# Substitutions in a minibinder against an alphaproteobacterial acetyltransferase

The binder covered a surface made of loops on an acetyltransferase from Alphaproteobacteria. A tyrosine and a serine offered hydrogen bonds near the middle of this surface. A patch of methionine, valine and leucine lay to one side, and a patch of proline, leucine and tyrosine, bordered by small polar residues, lay to the other.

Target sequence: MDNVIIGDGACLSPFVTLTSNIRIGKCFHANLYSYVEHDCTIGDFVTLAPGAKVNGDITIGDNAYIGSGAVIRQGITIGSGATVGMGAVVVRDVPPEATVVGNPAKLLVKNKPESSI

The starting design was a 94-residue minibinder that met this surface with its first two helices and the loop between them.

Starting sequence: QSPKEQVIENAEKTLEKELEFYKTLVETGDRDLGSPENARLLVEVYKNTLEFLVLEGEKEKFRALLREMRANFPQFAKEIDAFGEKQEKILESQ

Structure prediction before any mutation:
Amino acid sequence: MDNVIIGDGACLSPFVTLTSNIRIGKCFHANLYSYVEHDCTIGDFVTLAPGAKVNGDITIGDNAYIGSGAVIRQGITIGSGATVGMGAVVVRDVPPEATVVGNPAKLLVKNKPESSI
Amino acid sequence: QSPKEQVIENAEKTLEKELEFYKTLVETGDRDLGSPENARLLVEVYKNTLEFLVLEGEKEKFRALLREMRANFPQFAKEIDAFGEKQEKILESQ
């Protein structure tokens, strides 16, 4: 019916919703009130923070972190090791290892004072 | 470790990570990234976690986390105090 497959080591908090035709790797952590819509493929060691909304037909690579209350638009690919910041609204694919923040989500360039003396 | 204990631990770890990330965004100086909406969102994450602790009867963890939320978000003190009063009544009715 739901066709939901989850690997070993999953931790699903209360009020998590998984709909249908979903594949999830090992050690998936879904926090309170997060959800995954239909036709998603999620890798290993992915974390959904509270209230994260993974809409339909989304691919999430291994080790990705989806921040609290973030919304990922249908059809998006989140690269391995990517971080989606809290409250972000993701409307474009996120490269591996990238951090995106804001609405609409944009790459977060870590501000290090790089001006050499 | 029981399933309940793991859920609580994961919620606490996630909240700590979210708080650290929020503080980092504020430190960037970008007004959009440190926006009031992100502060509001983190307050809601705290509330969700606190409600879960009440559901599980975790009195000491609830009180400690409520104090932490109030310390981190004094601009919402009235709201936090009202929320805490309601949750404390539920917790004590158990």
């Amino acid at each position: 019916m739901d066709n939901v497959i989850i690997g070993d080591g999953a931790c699903l908090s209360p009020f998590v919703t998984l709909t249908s035709n979903i594949r999830i790797g090992k050690c998936f952590h879904a926090n309170l009130y997060s959800y995954v819509e239909h036709d998603c493929t999620i890798g290993d060691f992915v974390t959904l923070a509270p209230g994260a909304k993974v809409n339909g037909d989304i691919t999430i690579g291994d080790n990705a972190y989806i921040g609290s209350g973030a919304v990922i638009r249908q059809g998006i690919t989140i690269g391995s090791g990517a971080t989606v910041g809290m409250g972000a609204v993701v409307v474009r694919d996120v490269p591996p290892e990238a951090t995106v923040v804001g609405n609409p989500a944009k790459l977060l360039v870590k501000n290090k004072p790089e001006s050499s003396i | 470790q029981s399933p309940k204990e793991q859920v609580i631990e994961n919620a606490e770890k996630t909240l700590e990570k979210e708080l650290e990330f929020y503080k980092t965004l504020v430190e960037t100086g970008d007004r959009d990234l440190g926006s009031p909406e992100n502060a509001r969102l983190l307050v809601e994450v705290y509330k969700n976690t606190l409600e879960f602790l009440v559901l599980e009867g975790e009195k000491e963890k609830f009180r400690a986390l409520l104090r932490e939320m109030r310390a981190n978000f004094p601009q919402f003190a009235k709201e936090i105090d009202a929320f805490g009063e309601k949750q404390e009544k539920i917790l004590e009715s158990q």

All structures and effects on binding were computed, and none was measured. Each mutant was made from the best binder so far, called the baseline, and compared with it. Substitutions were carried forward only where stated.

## The contact faces of helices 1 and 2

Changing alanine 11 to tyrosine in helix 1 decreased predicted affinity. The alanine had only grazed target Asn31, whereas the tyrosine lay against both Asn31 and Leu32. However, binder Val7, Asn48 and Phe52 lost their respective contacts with target Ser13, Tyr33 and Pro14, suggesting that the bulky ring propped both helices away from the surface.

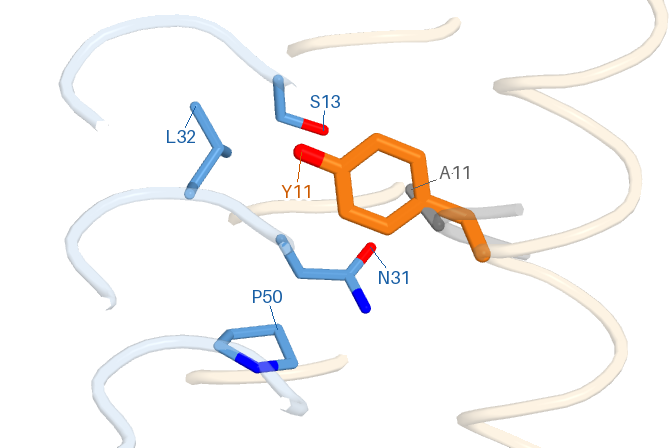
Alanine 11 to tyrosine, with the old side chain in gray, the new one in orange, and target Ser13, Asn31, Leu32 and Pro50 in blue. In every panel, a dashed line is a polar contact in that particular model; the text follows the consensus of the predictions, so the two can differ.

A helix 2 mutant combining leucine 42 to isoleucine with phenylalanine 52 to aspartate showed a large decrease in predicted affinity. In the baseline, Leu42 had rested on target Met86, and Phe52 on target Pro14 and Leu32. The mutant could not be placed reliably. A carboxylate facing a nonpolar patch was a plausible cause, although the two substitutions were not separated.

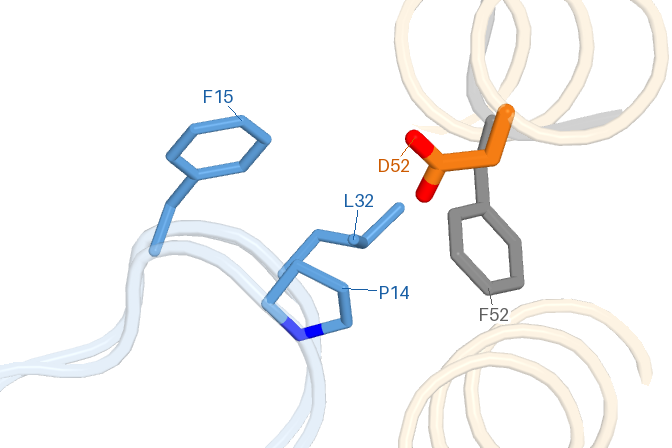
Phenylalanine 52 to aspartate, overlaid on the baseline pose beside target Pro14, Phe15 and Leu32.

Glutamate 18 to tyrosine sharply decreased predicted affinity. From helix 1, the glutamate had hydrogen-bonded to target Tyr65 and to both the side chain and backbone of Ser68. No dependable binding mode emerged with tyrosine, probably because one hydroxyl on a large ring could not replace a carboxylate that accepted several hydrogen bonds.

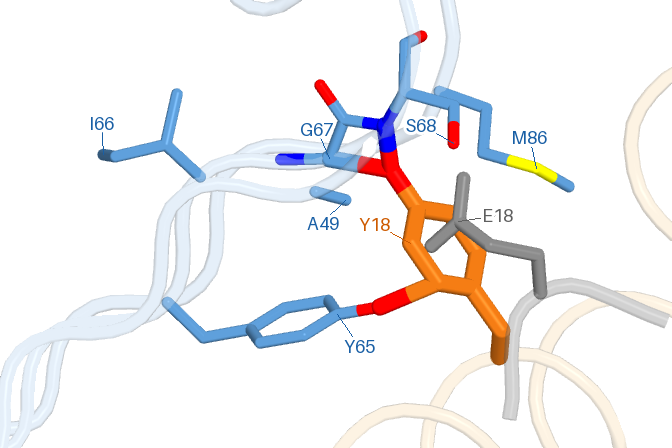
Glutamate 18 to tyrosine among target Ala49, Tyr65, Gly67, Ser68 and Met86.

Phenylalanine 21 to leucine, together with phenylalanine 52 to leucine, left predicted affinity about the same. Position 21 exchanged target Gly85, Thr99 and Val101 for Thr83, and position 52 no longer held a steady contact. Binder Glu18 also lost a hydrogen bond to target Ser68, and binder Asn48 left target Tyr33. The contacts did not explain why these losses cost so little, but neither ring appeared essential.

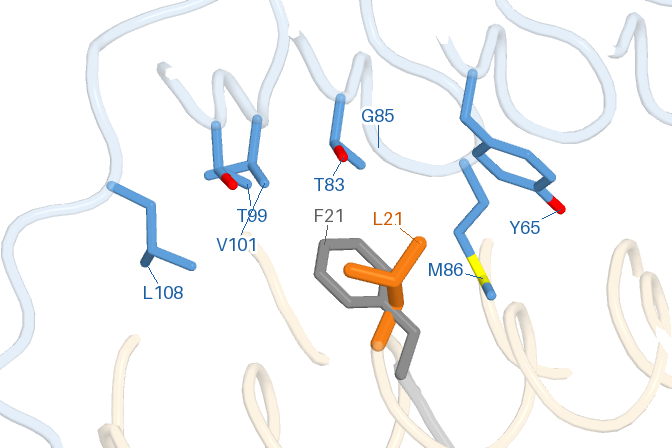
Phenylalanine 21 to leucine near target Thr83, Gly85, Thr99 and Val101.

With tyrosine 22 to phenylalanine, predicted affinity hardly moved. Removing the hydroxyl turned a glancing contact with target Met86 into firmer packing, and binder Leu25 reached target Leu108. Binder Thr14 meanwhile lost target Asn31, so the gains and losses along helix 1 may have cancelled.

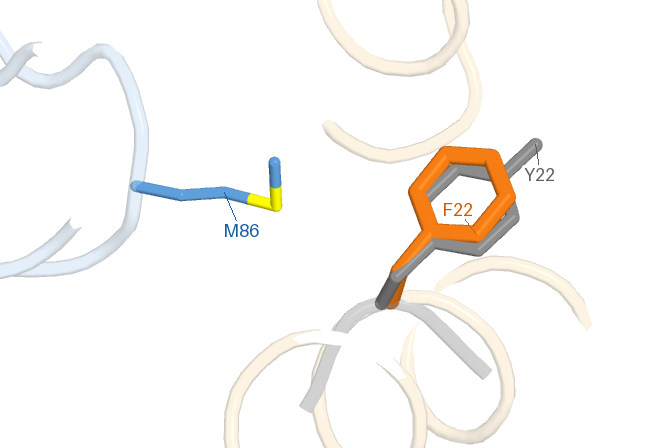
Tyrosine 22 to phenylalanine beside target Met86.

Alanine 11 to glutamate produced a large decrease in predicted affinity. The small alanine had sat at the edge of contact with target Asn31, and its replacement left the complex without a well-defined arrangement. This site may have offered too little room and water for a long, charged side chain.

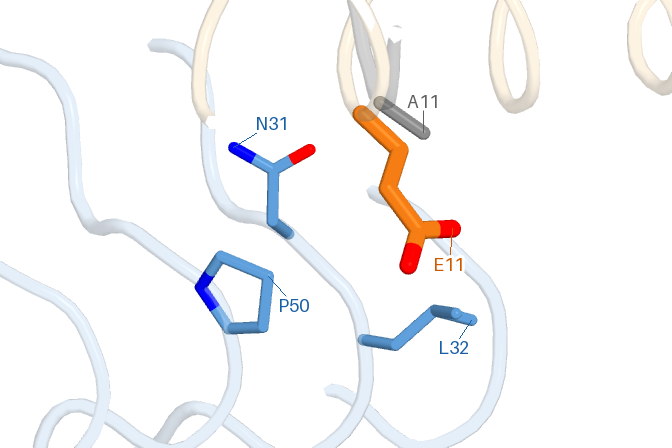
Alanine 11 to glutamate near target Asn31, Leu32 and Pro50.

## Helix 1 opposite target Tyr65

Lysine 17 to arginine increased predicted affinity, and this mutant became the baseline. The arginine lay against target Tyr65, as the lysine had, and added a hydrogen bond to target Thr83. Its longer reach and broad guanidinium group probably allowed it to engage both residues while preserving the positive charge.

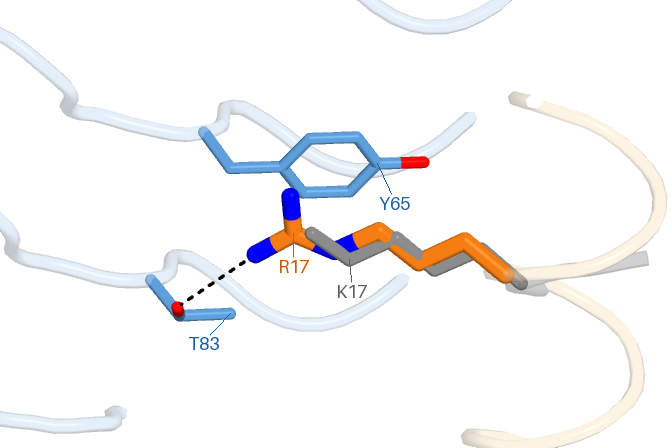
Lysine 17 to arginine with target Tyr65 and Thr83.

When glutamate 18 to leucine was paired with phenylalanine 52 to tyrosine, predicted affinity decreased greatly. No trustworthy pose was obtained. Leucine could not supply the glutamate's hydrogen bonds to target Tyr65 and Ser68, which seemed the likelier cause, but a penalty from the new hydroxyl near target Pro14 could not be excluded.

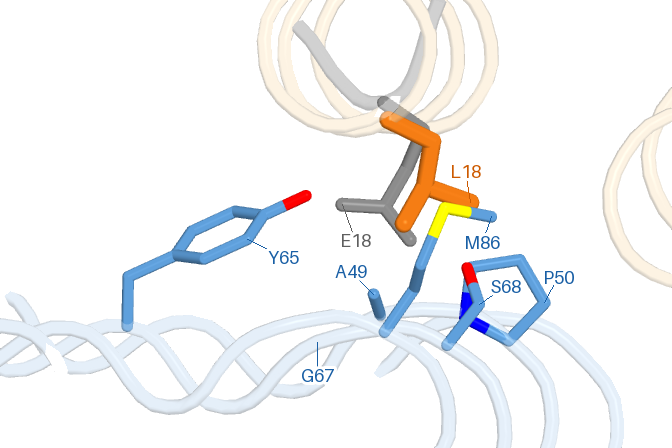
Glutamate 18 to leucine, superimposed on the baseline pose with target Tyr65, Ser68 and Met86.

Arginine 17 to methionine strongly decreased predicted affinity. Methionine still touched target Tyr65 but made no hydrogen bond to Thr83. Elsewhere, binder Glu18 gained contact with target Met86, and binder Thr14 lost target Asn31. Nonpolar packing alone thus appeared insufficient at position 17, where both arginine and lysine had offered a charged, polar tip.

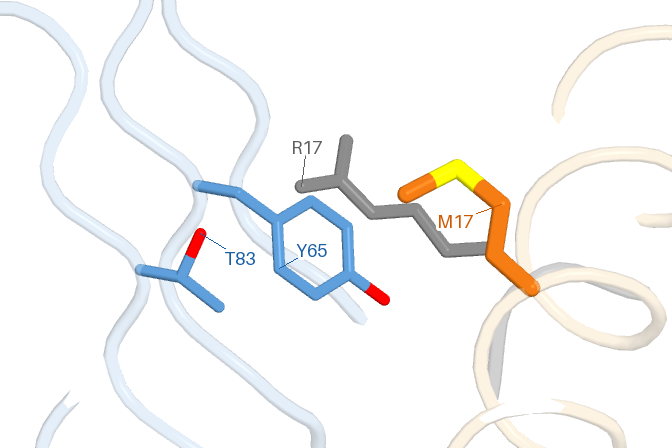
Arginine 17 to methionine beside target Tyr65 and Thr83.

Arginine 17 to serine with glutamate 18 to glutamine gave a steep decrease in predicted affinity, and the binder's placement became uncertain. Serine was probably too short to span target Tyr65 and Thr83. Glutamine kept the glutamate's shape, but removed its charge and swapped an acceptor for a donor near target Ser68. Either change could have been responsible.

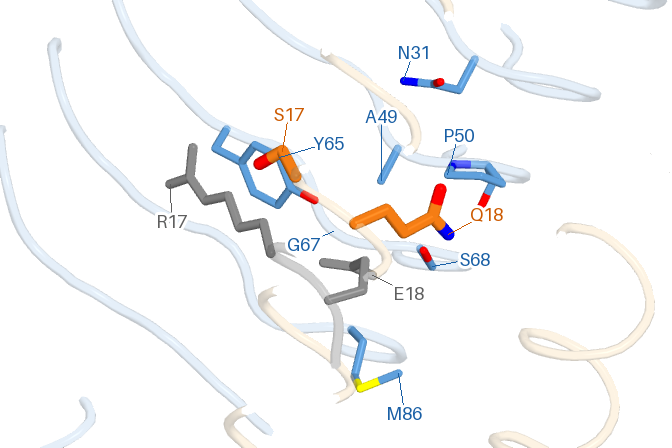
Arginine 17 to serine and glutamate 18 to glutamine, laid onto the baseline pose near target Tyr65, Gly67 and Ser68.

## Both helices around target Leu32

Alanine 11 to asparagine and asparagine 48 to isoleucine together increased predicted affinity, and both were carried forward. Binder Asn11 settled against target Asn31 and Leu32, forming hydrogen bonds to Ser13, Asn31 and the Leu32 backbone, while its own backbone also bonded to Asn31. Binder Ile48 retained target Tyr33 and added Leu32. In addition, binder Phe52 regained target Leu32, and binder Glu18 reached target Met86.

A compact, neutral amide seemed to suit the polar rim where tyrosine and glutamate had fared poorly, and isoleucine seemed to match the adjoining nonpolar patch. Neither substitution was tested alone.

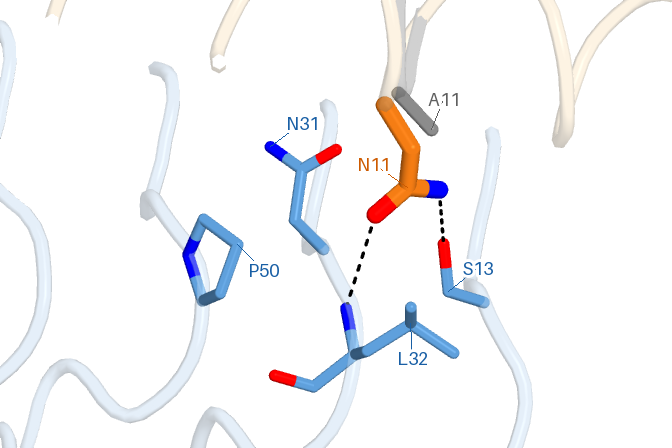
Alanine 11 to asparagine among target Ser13, Asn31, Leu32 and Pro50.

## The surface around target Tyr65, Ser68 and Met86

Combining arginine 17 to lysine with glutamate 18 to isoleucine greatly decreased predicted affinity. The mutant had no reliable orientation on the target. Lysine had already packed against target Tyr65 in the starting design, so suspicion fell mainly on isoleucine, whose side chain could not hydrogen-bond to target Tyr65 or Ser68.

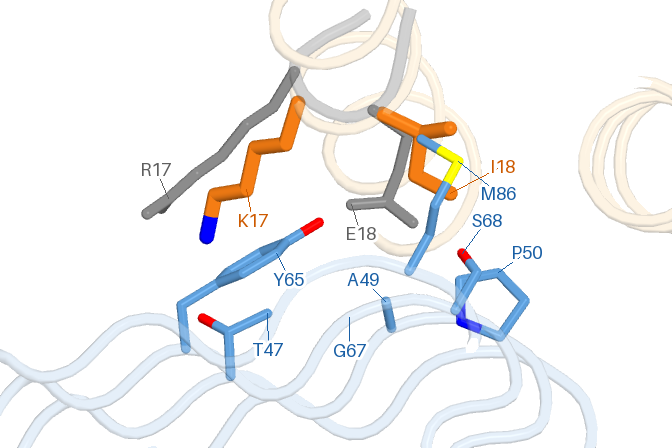
Arginine 17 to lysine and glutamate 18 to isoleucine, overlaid on the baseline pose with target Tyr65, Ser68 and Met86.

For arginine 17 to leucine plus asparagine 38 to isoleucine, the decrease in predicted affinity was large. Position 17 lost its hold on target Tyr65, whereas position 38 in helix 2 stayed against target Met86. Target Asn31 also lost a hydrogen bond with the backbone of binder Asn11 and its contact with binder Thr14. The result echoed that of methionine at position 17, although Ile38 may have contributed.

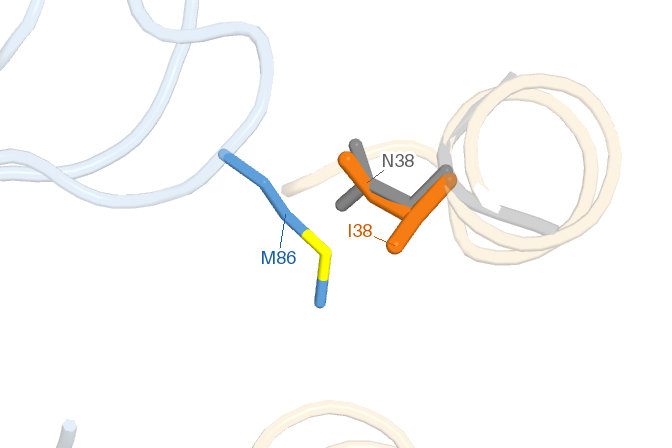
Asparagine 38 to isoleucine beside target Met86.

Valine 45 to lysine decreased predicted affinity by a wide margin. The valine had rested on target Pro50, whereas the lysine extended to target Ser68 and hydrogen-bonded there. Binder Arg17 recovered its bond to target Thr83, absent from this baseline, and binder Glu18 touched target Gly67. However, binder Asn11 lost its bonds to target Ser13 and the Leu32 backbone, and binder Val7 left target Cys11. The new bonds apparently did not offset replacing a compact nonpolar contact with a long, charged one.

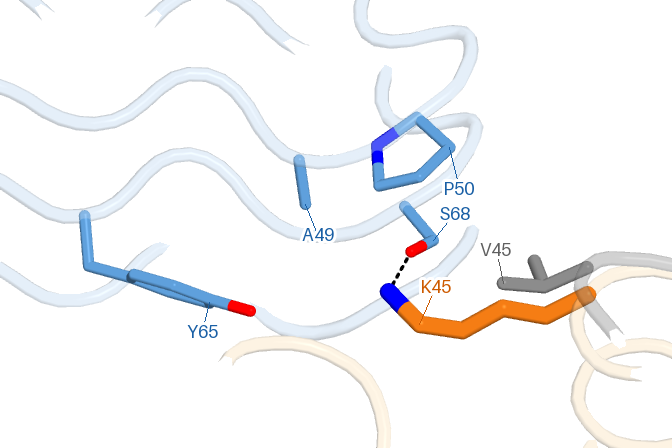
Valine 45 to lysine near target Ala49, Pro50, Tyr65 and Ser68.

## Helix 2 from target Met86 to Leu32

Leucine 41 to serine, made alongside isoleucine 48 to asparagine, caused a large decrease in predicted affinity. Binder Ser41 no longer reached target Met86, and binder Asn48 kept target Tyr33 but gave up Leu32. Binder Asn11 also lost its hydrogen bonds to target Asn31 and the Leu32 backbone. Nonpolar packing by helix 2 may therefore have steadied the polar contacts of helix 1, though the share of each substitution remained unknown.

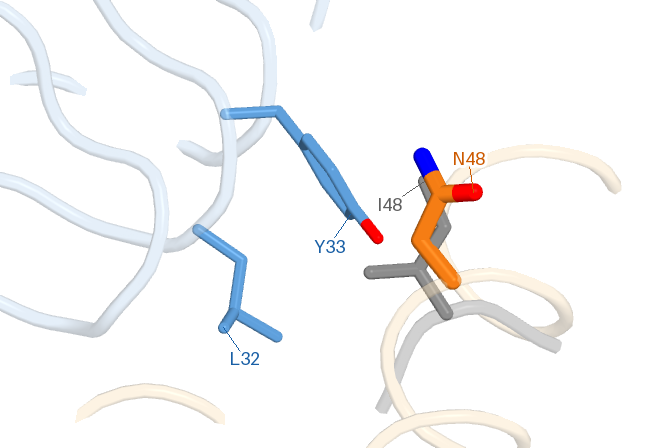
Isoleucine 48 to asparagine with target Leu32 and Tyr33.

After threonine 49 was changed to isoleucine, predicted affinity increased, and the substitution joined the baseline. Both side chains merely brushed target Leu32. Binder Arg17 regained its hydrogen bond to target Thr83, while binder Asn11 lost its bonds to target Asn31 and binder Val7 lost target Cys11. These contacts did not account for the gain; better packing within the binder was one possibility.

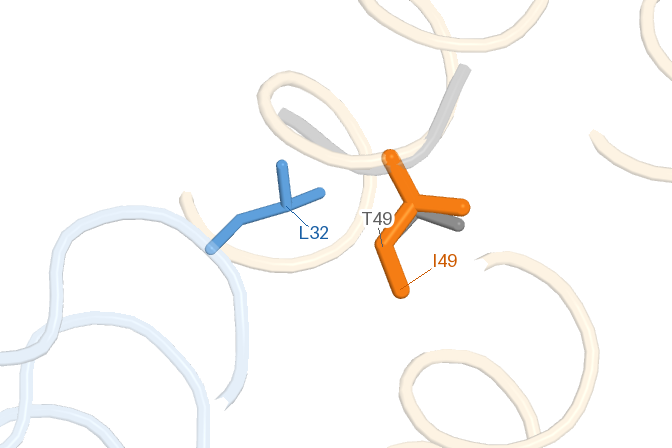
Threonine 49 to isoleucine beside target Leu32.

## The flanks near target Cys11 and Met86

Asparagine 10 to leucine made no appreciable difference to predicted affinity. The leucine kept contact with target His29 and lay against Cys11 and Asn31, but the backbone hydrogen bond to Asn31 disappeared. Binder Thr14 gained target Asn31, while binder Gln6, Arg17 and Tyr22 lost their respective links to target Cys11, Thr83 and Met86. The exchange appeared roughly even.

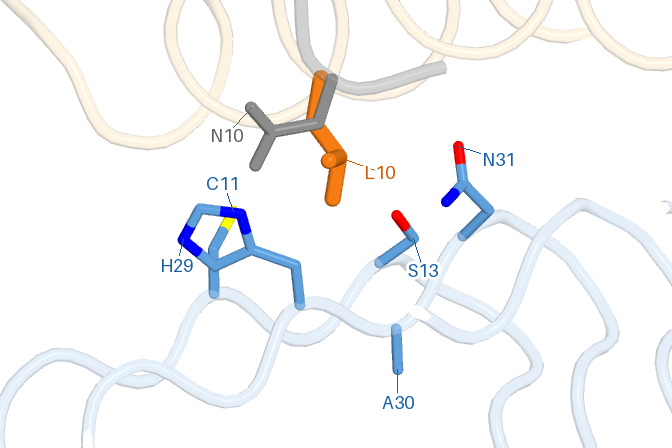
Asparagine 10 to leucine near target Cys11, His29 and Asn31.

Valine 7 to isoleucine left predicted affinity essentially unchanged. Both residues sat against target Ser13 and Pro14, and the extra carbon found no new partner.

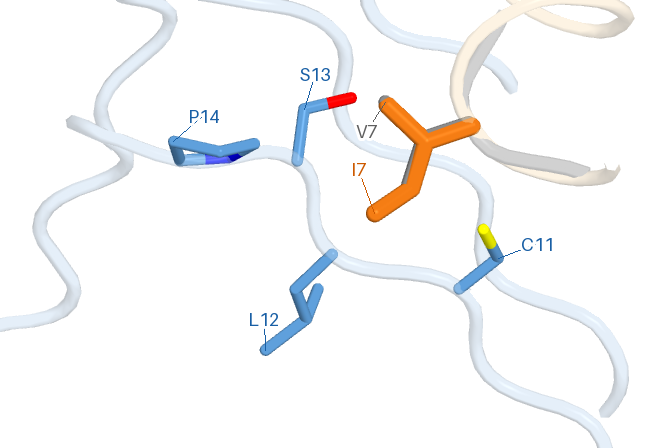
Valine 7 to isoleucine with target Cys11, Leu12, Ser13 and Pro14.

With leucine 41 to isoleucine, predicted affinity stayed near that of the baseline. Either isomer covered target Met86, although binder Tyr22 lost its own contact with that methionine. Branching seemed to matter little at this position.

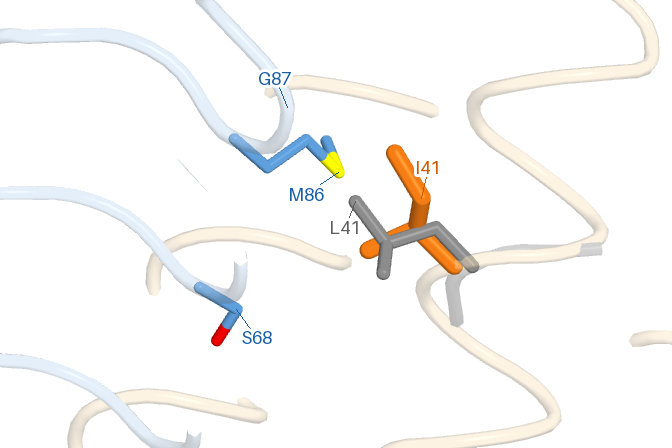
Leucine 41 to isoleucine near target Ser68, Met86 and Gly87.

## The interface as a whole

The best design carried alanine 11 to asparagine, lysine 17 to arginine, asparagine 48 to isoleucine and threonine 49 to isoleucine. Its predicted affinity was far above that of the starting design, and its interface was modelled with confidence.

Final sequence: QSPKEQVIENNEKTLERELEFYKTLVETGDRDLGSPENARLLVEVYKIILEFLVLEGEKEKFRALLREMRANFPQFAKEIDAFGEKQEKILESQ

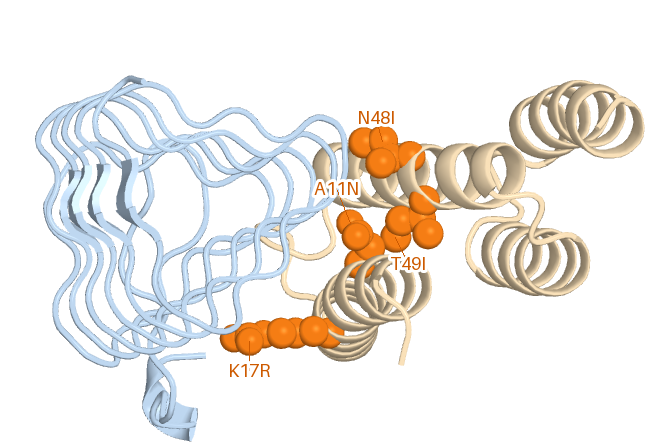
The final complex, with the target in pale blue, the binder in pale orange, and side chains that differ from the start as orange spheres.

The predictions favored a polar center on helix 1. Binder Glu18 bonded to target Tyr65 and Ser68, and every mutant lacking it fared far worse, although only tyrosine was tested alone. Position 17 did best with a long, positively charged side chain, preferably arginine, beside target Tyr65 and Thr83. At position 11, asparagine, introduced with Ile48, supplied a small neutral partner for target Ser13 and the Leu32 backbone.

Around this center, the predictions favored nonpolar side chains on helix 2: leucine or isoleucine at position 41 against target Met86, valine at 45 against target Pro50, isoleucine at 48 against target Leu32 and Tyr33, and isoleucine at 49. Binder positions 7, 10, 21 and 22 tolerated the nonpolar alternatives tried, and position 52 accepted leucine. The changes to avoid were loss of Glu18, a bulky or acidic residue at 11, an uncharged residue at 17 and lysine at 45. Paired substitutions also argued, less directly, against small polar or charged residues at 41, 48 and 52.